The starting design is an 86-residue helical minibinder that rests its first two helices and the loop after them against a spore coat protein U domain-containing protein from Acinetobacter. Every structure and change in binding described here is computed, with nothing measured in the lab.

Target sequence: MKKLITAMLLSIALTPTTYGAPTPFKINQKTGFITYGSCHMESCSWAKSVSTTIIQNTPNQAILDVKILGGNSPDVSNAAKKISWAKKPHKITLTCSYQHPSISIGGQLDVLPLNSFGVPRVLESSANLYFAYCHSFNGDISDGIKKFGYNVQPE

Starting binder: GLSAAERRFVRRAKRRAKHAFFLVKRVEREYGDDAPPEAAELDRILDAMGSIHNTFEISKRQVRRLRRLDRAAQRVADRLRRKAFQ

Computed backbone of the complex, before any changes:
Amino acid sequence: MKKLITAMLLSIALTPTTYGAPTPFKINQKTGFITYGSCHMESCSWAKSVSTTIIQNTPNQAILDVKILGGNSPDVSNAAKKISWAKKPHKITLTCSYQHPSISIGGQLDVLPLNSFGVPRVLESSANLYFAYCHSFNGDISDGIKKFGYNVQPE
Amino acid sequence: GLSAAERRFVRRAKRRAKHAFFLVKRVEREYGDDAPPEAAELDRILDAMGSIHNTFEISKRQVRRLRRLDRAAQRVADRLRRKAFQ
Repeated sequence: MKKLITAMLLSIALTPTTYGAPTPFKINQKTGFITYGSCHMESCSWAKSVSTTIIQNTPNQAILDVKILGGNSPDVSNAAKKISWAKKPHKITLTCSYQHPSISIGGQLDVLPLNSFGVPRVLESSANLYFAYCHSFNGDISDGIKKFGYNVQPE
Repeated sequence: GLSAAERRFVRRAKRRAKHAFFLVKRVEREYGDDAPPEAAELDRILDAMGSIHNTFEISKRQVRRLRRLDRAAQRVADRLRRKAFQ
């Protein structure tokens, strides 16, 4: 009797769970925080937040109007003294979404293909901005994709 | 600043670089260590293109360099597709 009951309970316990509810966005509206962009050949790009306005915030997505100062440094050590900041801020729009994470810079919209293959090298800065603002996350892009459960197909 | 034509080119080159990146990833997954050397060559070109595309202010000199890189990437991608997919 006990063995038959245990077998039935084990069958129920093996039912696949639904893919868990997504972690709520942790929008970062602080000014002055620095986001790593990308580095190539001792030339690194950075962004410093100037302002962040929440335009829309629904259960499935948030839309952020963000102003940043672009910056450059000779290496990845990001001490503020070494980063040369632009004088004029850039306006970007971030769409925080597990289905269609995206960024618009200069009127060009990029849907971010956040998936297990990784993000194209040309979108590194955009993906870092996305995670920094939508999730308050400053780790490696691949770690962010895994941590938050992104699986967005290319295109 | 950049002309409208230069901005259009930068956008189109970015789109081609995105597609080429996933081509490299598919070939590496399929072939592993046996991937044609064009996969590694293309990846190096894409890294160089990334250095330009990830800046907020792209200069005309960088656009000229991006044109050369984009042409090279497309030639290597064509060779890679022929070797990997016949």

Much of the interface surrounds a target loop running through F117, P120, R121 and V122. Helix 1 of the binder lays F21 and F22 against it, while its K14 and K18 pair with target D110. Helix 2 offers D43 and D47 to target R121, and its N54 hydrogen bonds near the start of a target helix. Just beyond, binder F56 reaches onto the target's strands. Each round mutates the best design so far, called the reference.

Problem: Round 1 combines A17G and F21N in helix 1 with F56Y in the loop. A17 touches target V122, F21 covers target G118 to P120, and F56 meets target I68, G70, H90 and I105. Is the variant predicted to bind more tightly or more loosely than the reference?

Solution: Neither; predicted affinity is about the same, and the reference stays. G17 loses its contact, N21 hydrogen bonds to target R121, and Y56 also reaches target A47, I92 and L129. These gains may offset the packing lost along helix 1.

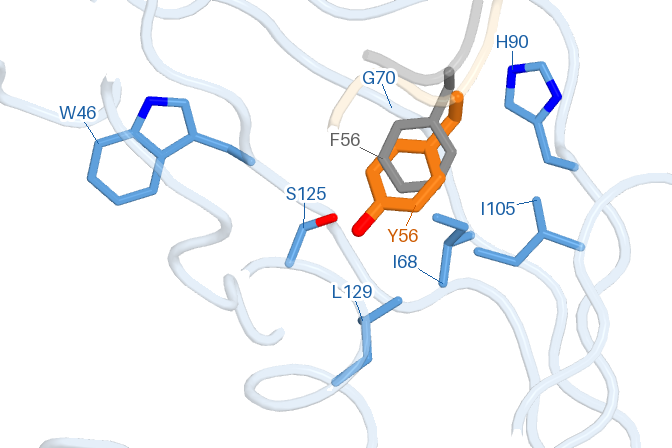
F56Y beside target I68, H90 and I105, with the old side chain in gray, the new one in orange and target residues in blue. Throughout, dashed lines are the polar contacts of just the one model drawn; the discussion ignores those that don't recur across predictions.

Problem: Round 2 pairs R29L, at a helix 1 contact with target F117, with F56R, replacing the ring on the target's strands. Is this variant expected to bind less well than the reference?

Solution: Yes, far less well. L29 still touches target F117, but R56 keeps only target H90. The likely cause is a charged side chain facing a largely nonpolar patch.

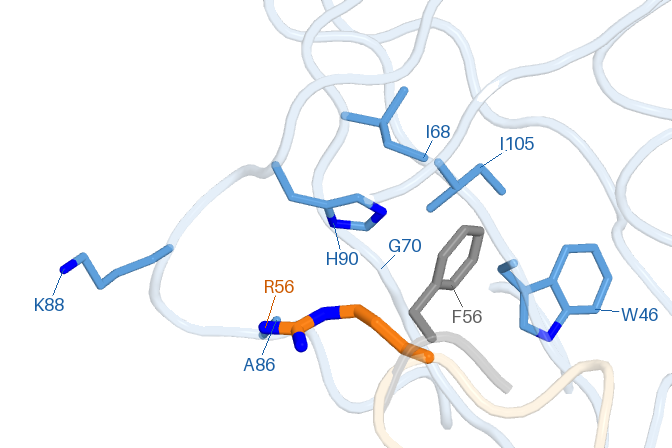
F56R with target I68, G70, H90 and I105.

Problem: Round 3 makes S51A in helix 2, where the serine rests against target H40. Does the prediction favor or disfavor complex formation?

Solution: Neither; it is essentially unaffected, and serine stays. A51 makes the same contact, suggesting that the hydroxyl adds little.

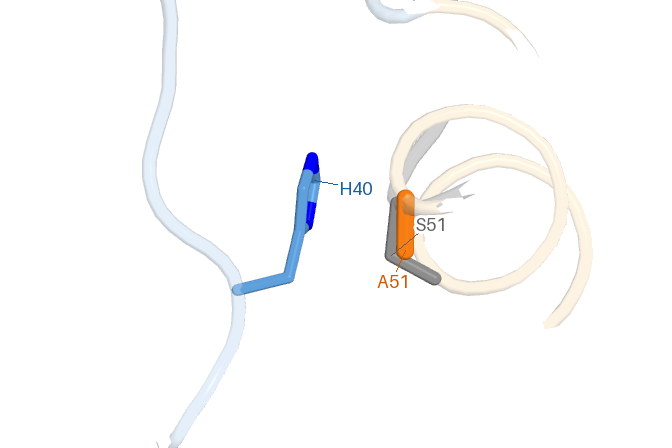
S51A next to target H40.

Problem: Round 4 makes D43S, removing a helix 2 carboxylate that forms a salt bridge with target R121. Is modelled binding tighter or looser?

Solution: Neither; it roughly matches the reference, which is kept. S43 has no lasting contact with the target. Binder D47 still pairs with target R121, which may make the lost bridge dispensable.

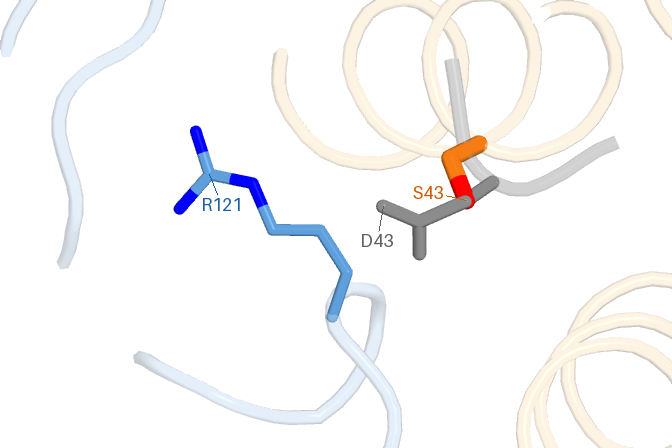
D43S and target R121.

Problem: Round 5 brings K25E in helix 1 together with G50L and N54S in helix 2. K25 leans on target F117, G50 grazes target H40, R121 and V122, and N54 hydrogen bonds to target R121 and S125. Is the variant predicted to bind less well?

Solution: Yes, less well. L50 packs against the residues glycine only skimmed, but E25 leaves target F117 and S54 bonds to target S38 and S45 instead. Losing asparagine's bonds is a plausible cost, though any of the mutations could contribute.

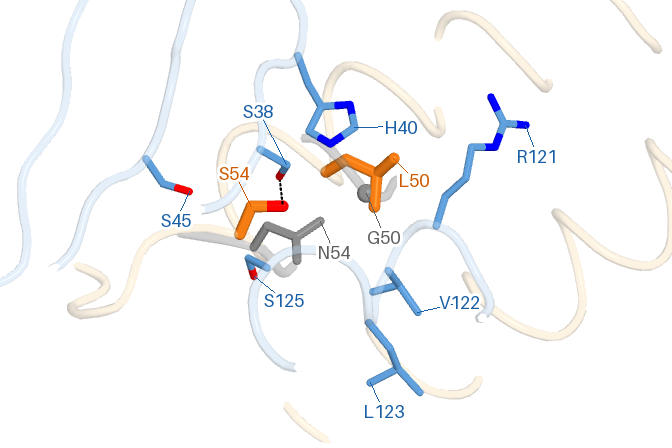
N54S and G50L among target S38, H40, R121, V122 and S125.

Problem: Round 6 tries F22T and K25F in helix 1. F22 sits against target P113, F117, P120 and P154, with K25 also on F117. Is the modelled complex favored or disfavored?

Solution: Disfavored. T22 retains only target P154, while F25 touches target F117 and P154. A ring one turn along the helix apparently cannot replace the one nestled among the prolines.

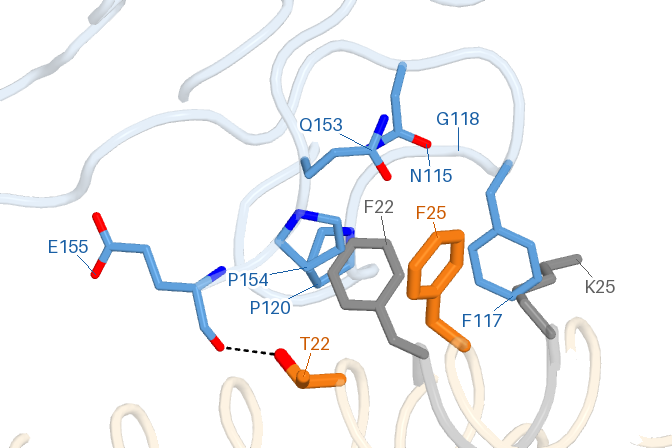
F22T and K25F near target F117, P120 and P154.

Problem: Round 7 makes H53M in helix 2, where histidine contacts target V122. Is this a tighter or a looser binder in the prediction?

Solution: Tighter, and H53M is carried forward. M53 touches the same valine, and binder F56 picks up target A47. A flexible, nonpolar methionine probably suits valine's methyl groups better than a polar imidazole does.

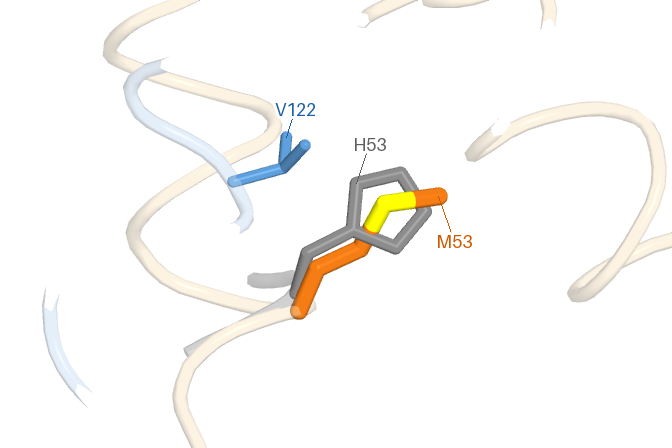
H53M against target V122.

Problem: Round 8 combines L46M and N54L in helix 2 with E57D in the loop. L46 brushes target R121 and V122, and E57 rests on target H90. N54 has a network of hydrogen bonds that includes the target backbone at R121, E124 and S125. Is binding expected to weaken?

Solution: Yes, greatly. L54 merely touches target S125, and M46 and D57 hardly reach the target. Leucine is close to asparagine in size but its side chain cannot hydrogen bond, so the lost network is the leading suspect.

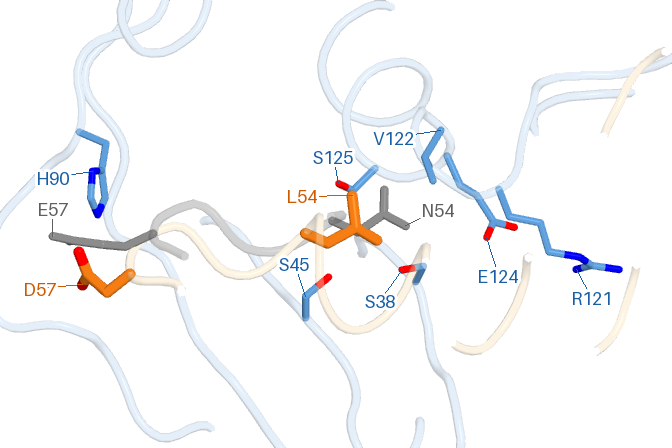
N54L and E57D with target H90, R121, E124 and S125.

Problem: Round 9 makes M49W and G50S in helix 2. Both old residues skim target V122, and G50 also lies near target H40 and R121. Is complex formation predicted to be favored or disfavored?

Solution: Disfavored. W49 meets target V122 and S50 bonds to its backbone, yet binder A17 loses that valine and binder N54 changes some partners. The added bulk may nudge the helices out of position.

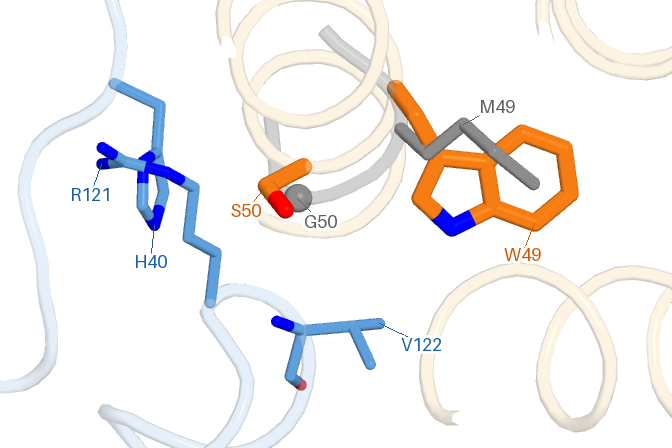
G50S and M49W beside target H40, R121 and V122.

Problem: Round 10 introduces R29E, F56E and R65E. R29 touches target F117, F56 covers the patch around target I68 and I105, and R65 in helix 3 has no stable partner on the target. Is computed binding tighter or looser?

Solution: Much looser. E29 keeps its contact and E65 still has none, but E56 holds only target G70. As with arginine, a charge at position 56 seems a poor substitute for a ring.

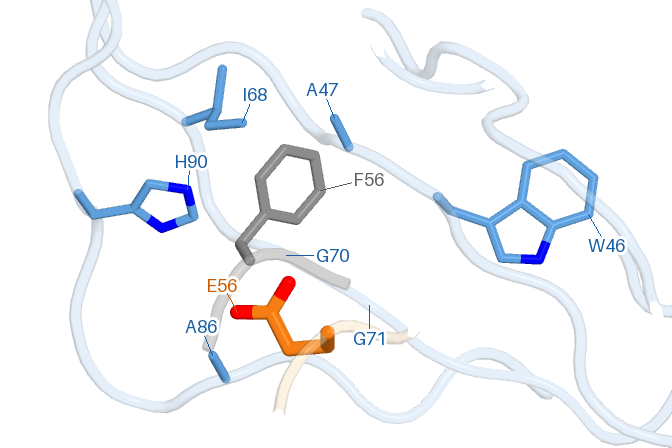
F56E facing target A47, I68, G70 and H90.

Problem: Round 11 combines F21Y, N54Q and F56V. F21 lies along target G118 to R121, N54 bonds around target S125, and F56 spans the strand patch. Does the variant bind less well in the prediction?

Solution: Yes, less well. Y21 gains a bond to the backbone of target F117, but Q54 shifts toward target S38 and S43, and V56 reaches only target H90. Glutamine may be too long and valine too short, although their effects cannot be separated.

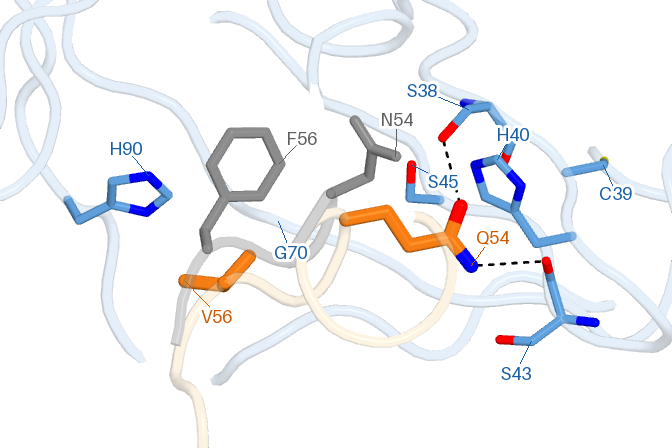
N54Q and F56V with target S38, H40, S43 and H90.

Problem: Round 12 makes F21M alone, replacing the ring that covers target G118 to R121. Is the complex expected to be favored or disfavored?

Solution: Strongly disfavored. The prediction cannot place the binder reliably, so there are no contacts to explain the result. Perhaps methionine fails by offering neither a flat face nor the hydrogen bonds that asparagine makes here.

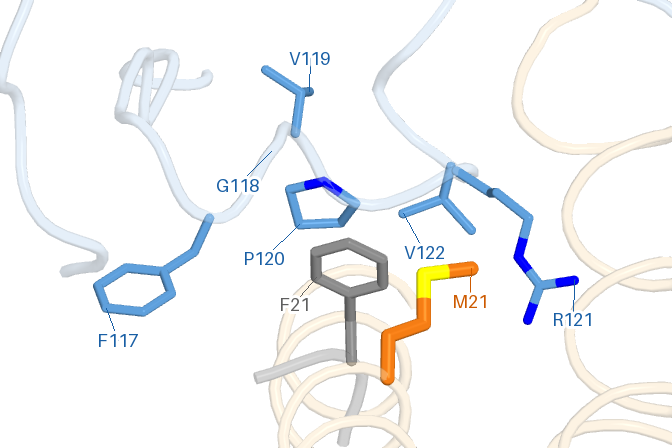
F21M and the target loop from F117 to V122.

Problem: Round 13 tries F22Y, K25E and M53H. F22 sits among the target prolines and F117, K25 now only grazes target F117, and M53 contacts target V122. Is predicted binding tighter or looser?

Solution: Looser. Y22 touches only target P120 and P154, E25 stays marginal, and H53 keeps the valine. Undoing the gain from round 7 probably accounts for some of the loss, leaving tyrosine's own effect unclear.

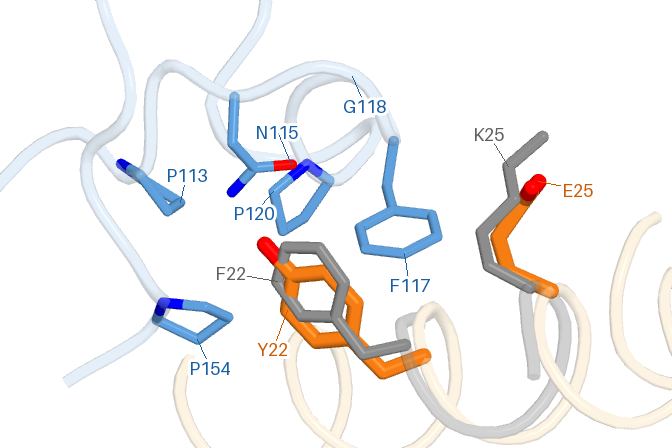
F22Y and K25E near target P113, F117, P120 and P154.

Problem: Round 14 pairs F21W with F22Y. The old rings together cover target P113, F117 to R121, and P154. Is this variant modelled to bind less well than the reference?

Solution: No, it is predicted to bind better, and both mutations are kept. W21 spans target F117 to P120, Y22 preserves phenylalanine's contacts, and binder K25 settles back onto target F117. The broader indole may cover the loop more fully, but the credit belongs to the pair.

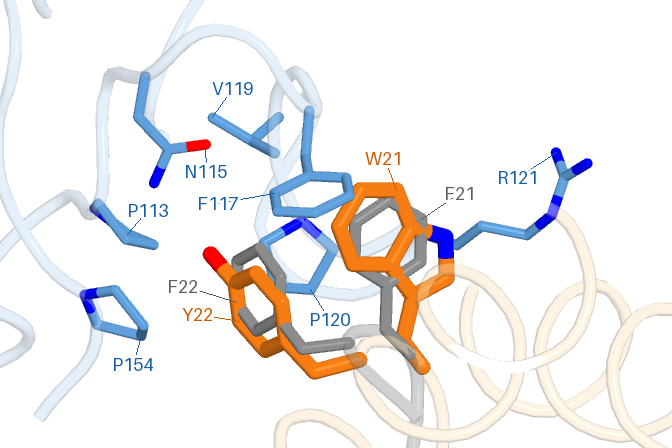
F21W and F22Y with target P113, F117, V119 and P120.

Problem: Round 15 makes W21V, exchanging the indole that lies across target F117 to P120. Does this favor or disfavor the computed complex?

Solution: It disfavors it heavily. V21 reaches only target P120. A short, branched side chain presumably leaves the loop uncovered and has no polar group to compensate.

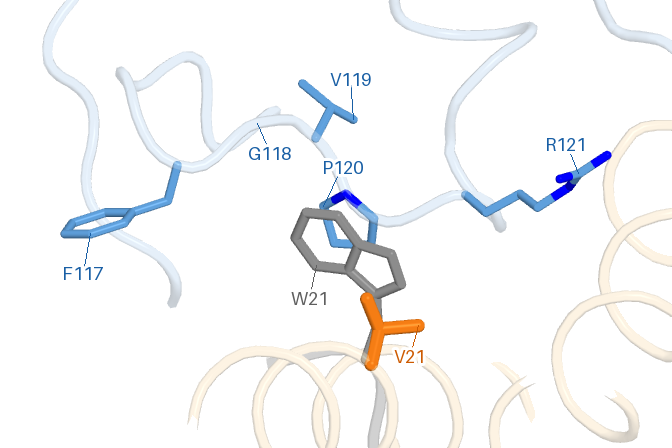
W21V alongside target F117 to R121.

Problem: Round 16 combines R11Q and K18I in helix 1 with G50A in helix 2. R11 touches target Q108, K18 pairs with target D110 while lying on P120 and L123, and G50 brushes target R121 and V122. Is binding expected to be tighter or looser?

Solution: Tighter, and all three mutations are carried forward. Q11 keeps its contact, I18 retains the nonpolar packing without the salt bridge, and A50 fits against target H40, R121 and V122. Binder Y22 also gains hydrogen bonds to target N115 and the P113 backbone. Better nonpolar fit is a reasonable explanation, though no mutation is tested alone.

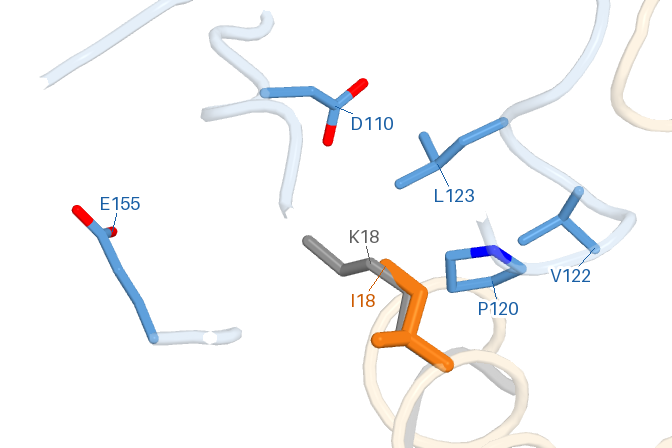
K18I with target D110, P120 and L123.

The best design overall comes from round 16 and carries R11Q, K18I, F21W, F22Y, G50A and H53M. It is predicted to bind far better than the start, with a confidently modelled interface.

Final binder: GLSAAERRFVQRAKRRAIHAWYLVKRVEREYGDDAPPEAAELDRILDAMASIMNTFEISKRQVRRLRRLDRAAQRVADRLRRKAFQ

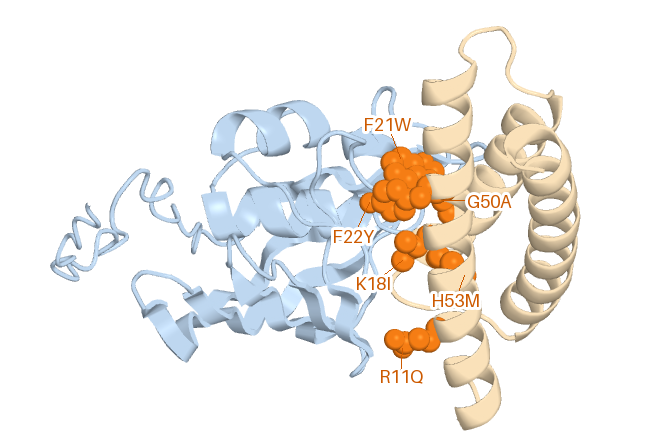
The final complex, with the target in pale blue, the binder in pale orange and side chains that differ from the start as orange spheres.

Against this target, the predictions favor aromatic rings on both the loop and the strands. Binder positions 21 and 22 do best as tryptophan and tyrosine over target F117, P120 and their neighbors. Methionine or valine at 21 is very costly, although a hydrogen-bonding asparagine is tolerated in one combination. Position 56 suits phenylalanine, or perhaps tyrosine, against target I68 and I105; every variant with a charge or valine there fares worse.

Between those anchors, the predictions favor asparagine at binder position 54 to bond with the target backbone, and methionine at 53 against target V122. Isoleucine at 18 and alanine at 50 belong to an improved combination, whereas leucine or serine at 50 appears only in poorer ones. The binder's D43 salt bridge and S51 hydroxyl each look optional. Above all, avoid trading ring coverage or the N54 network for new contacts nearby, since those additions repeatedly fail to rescue predicted binding.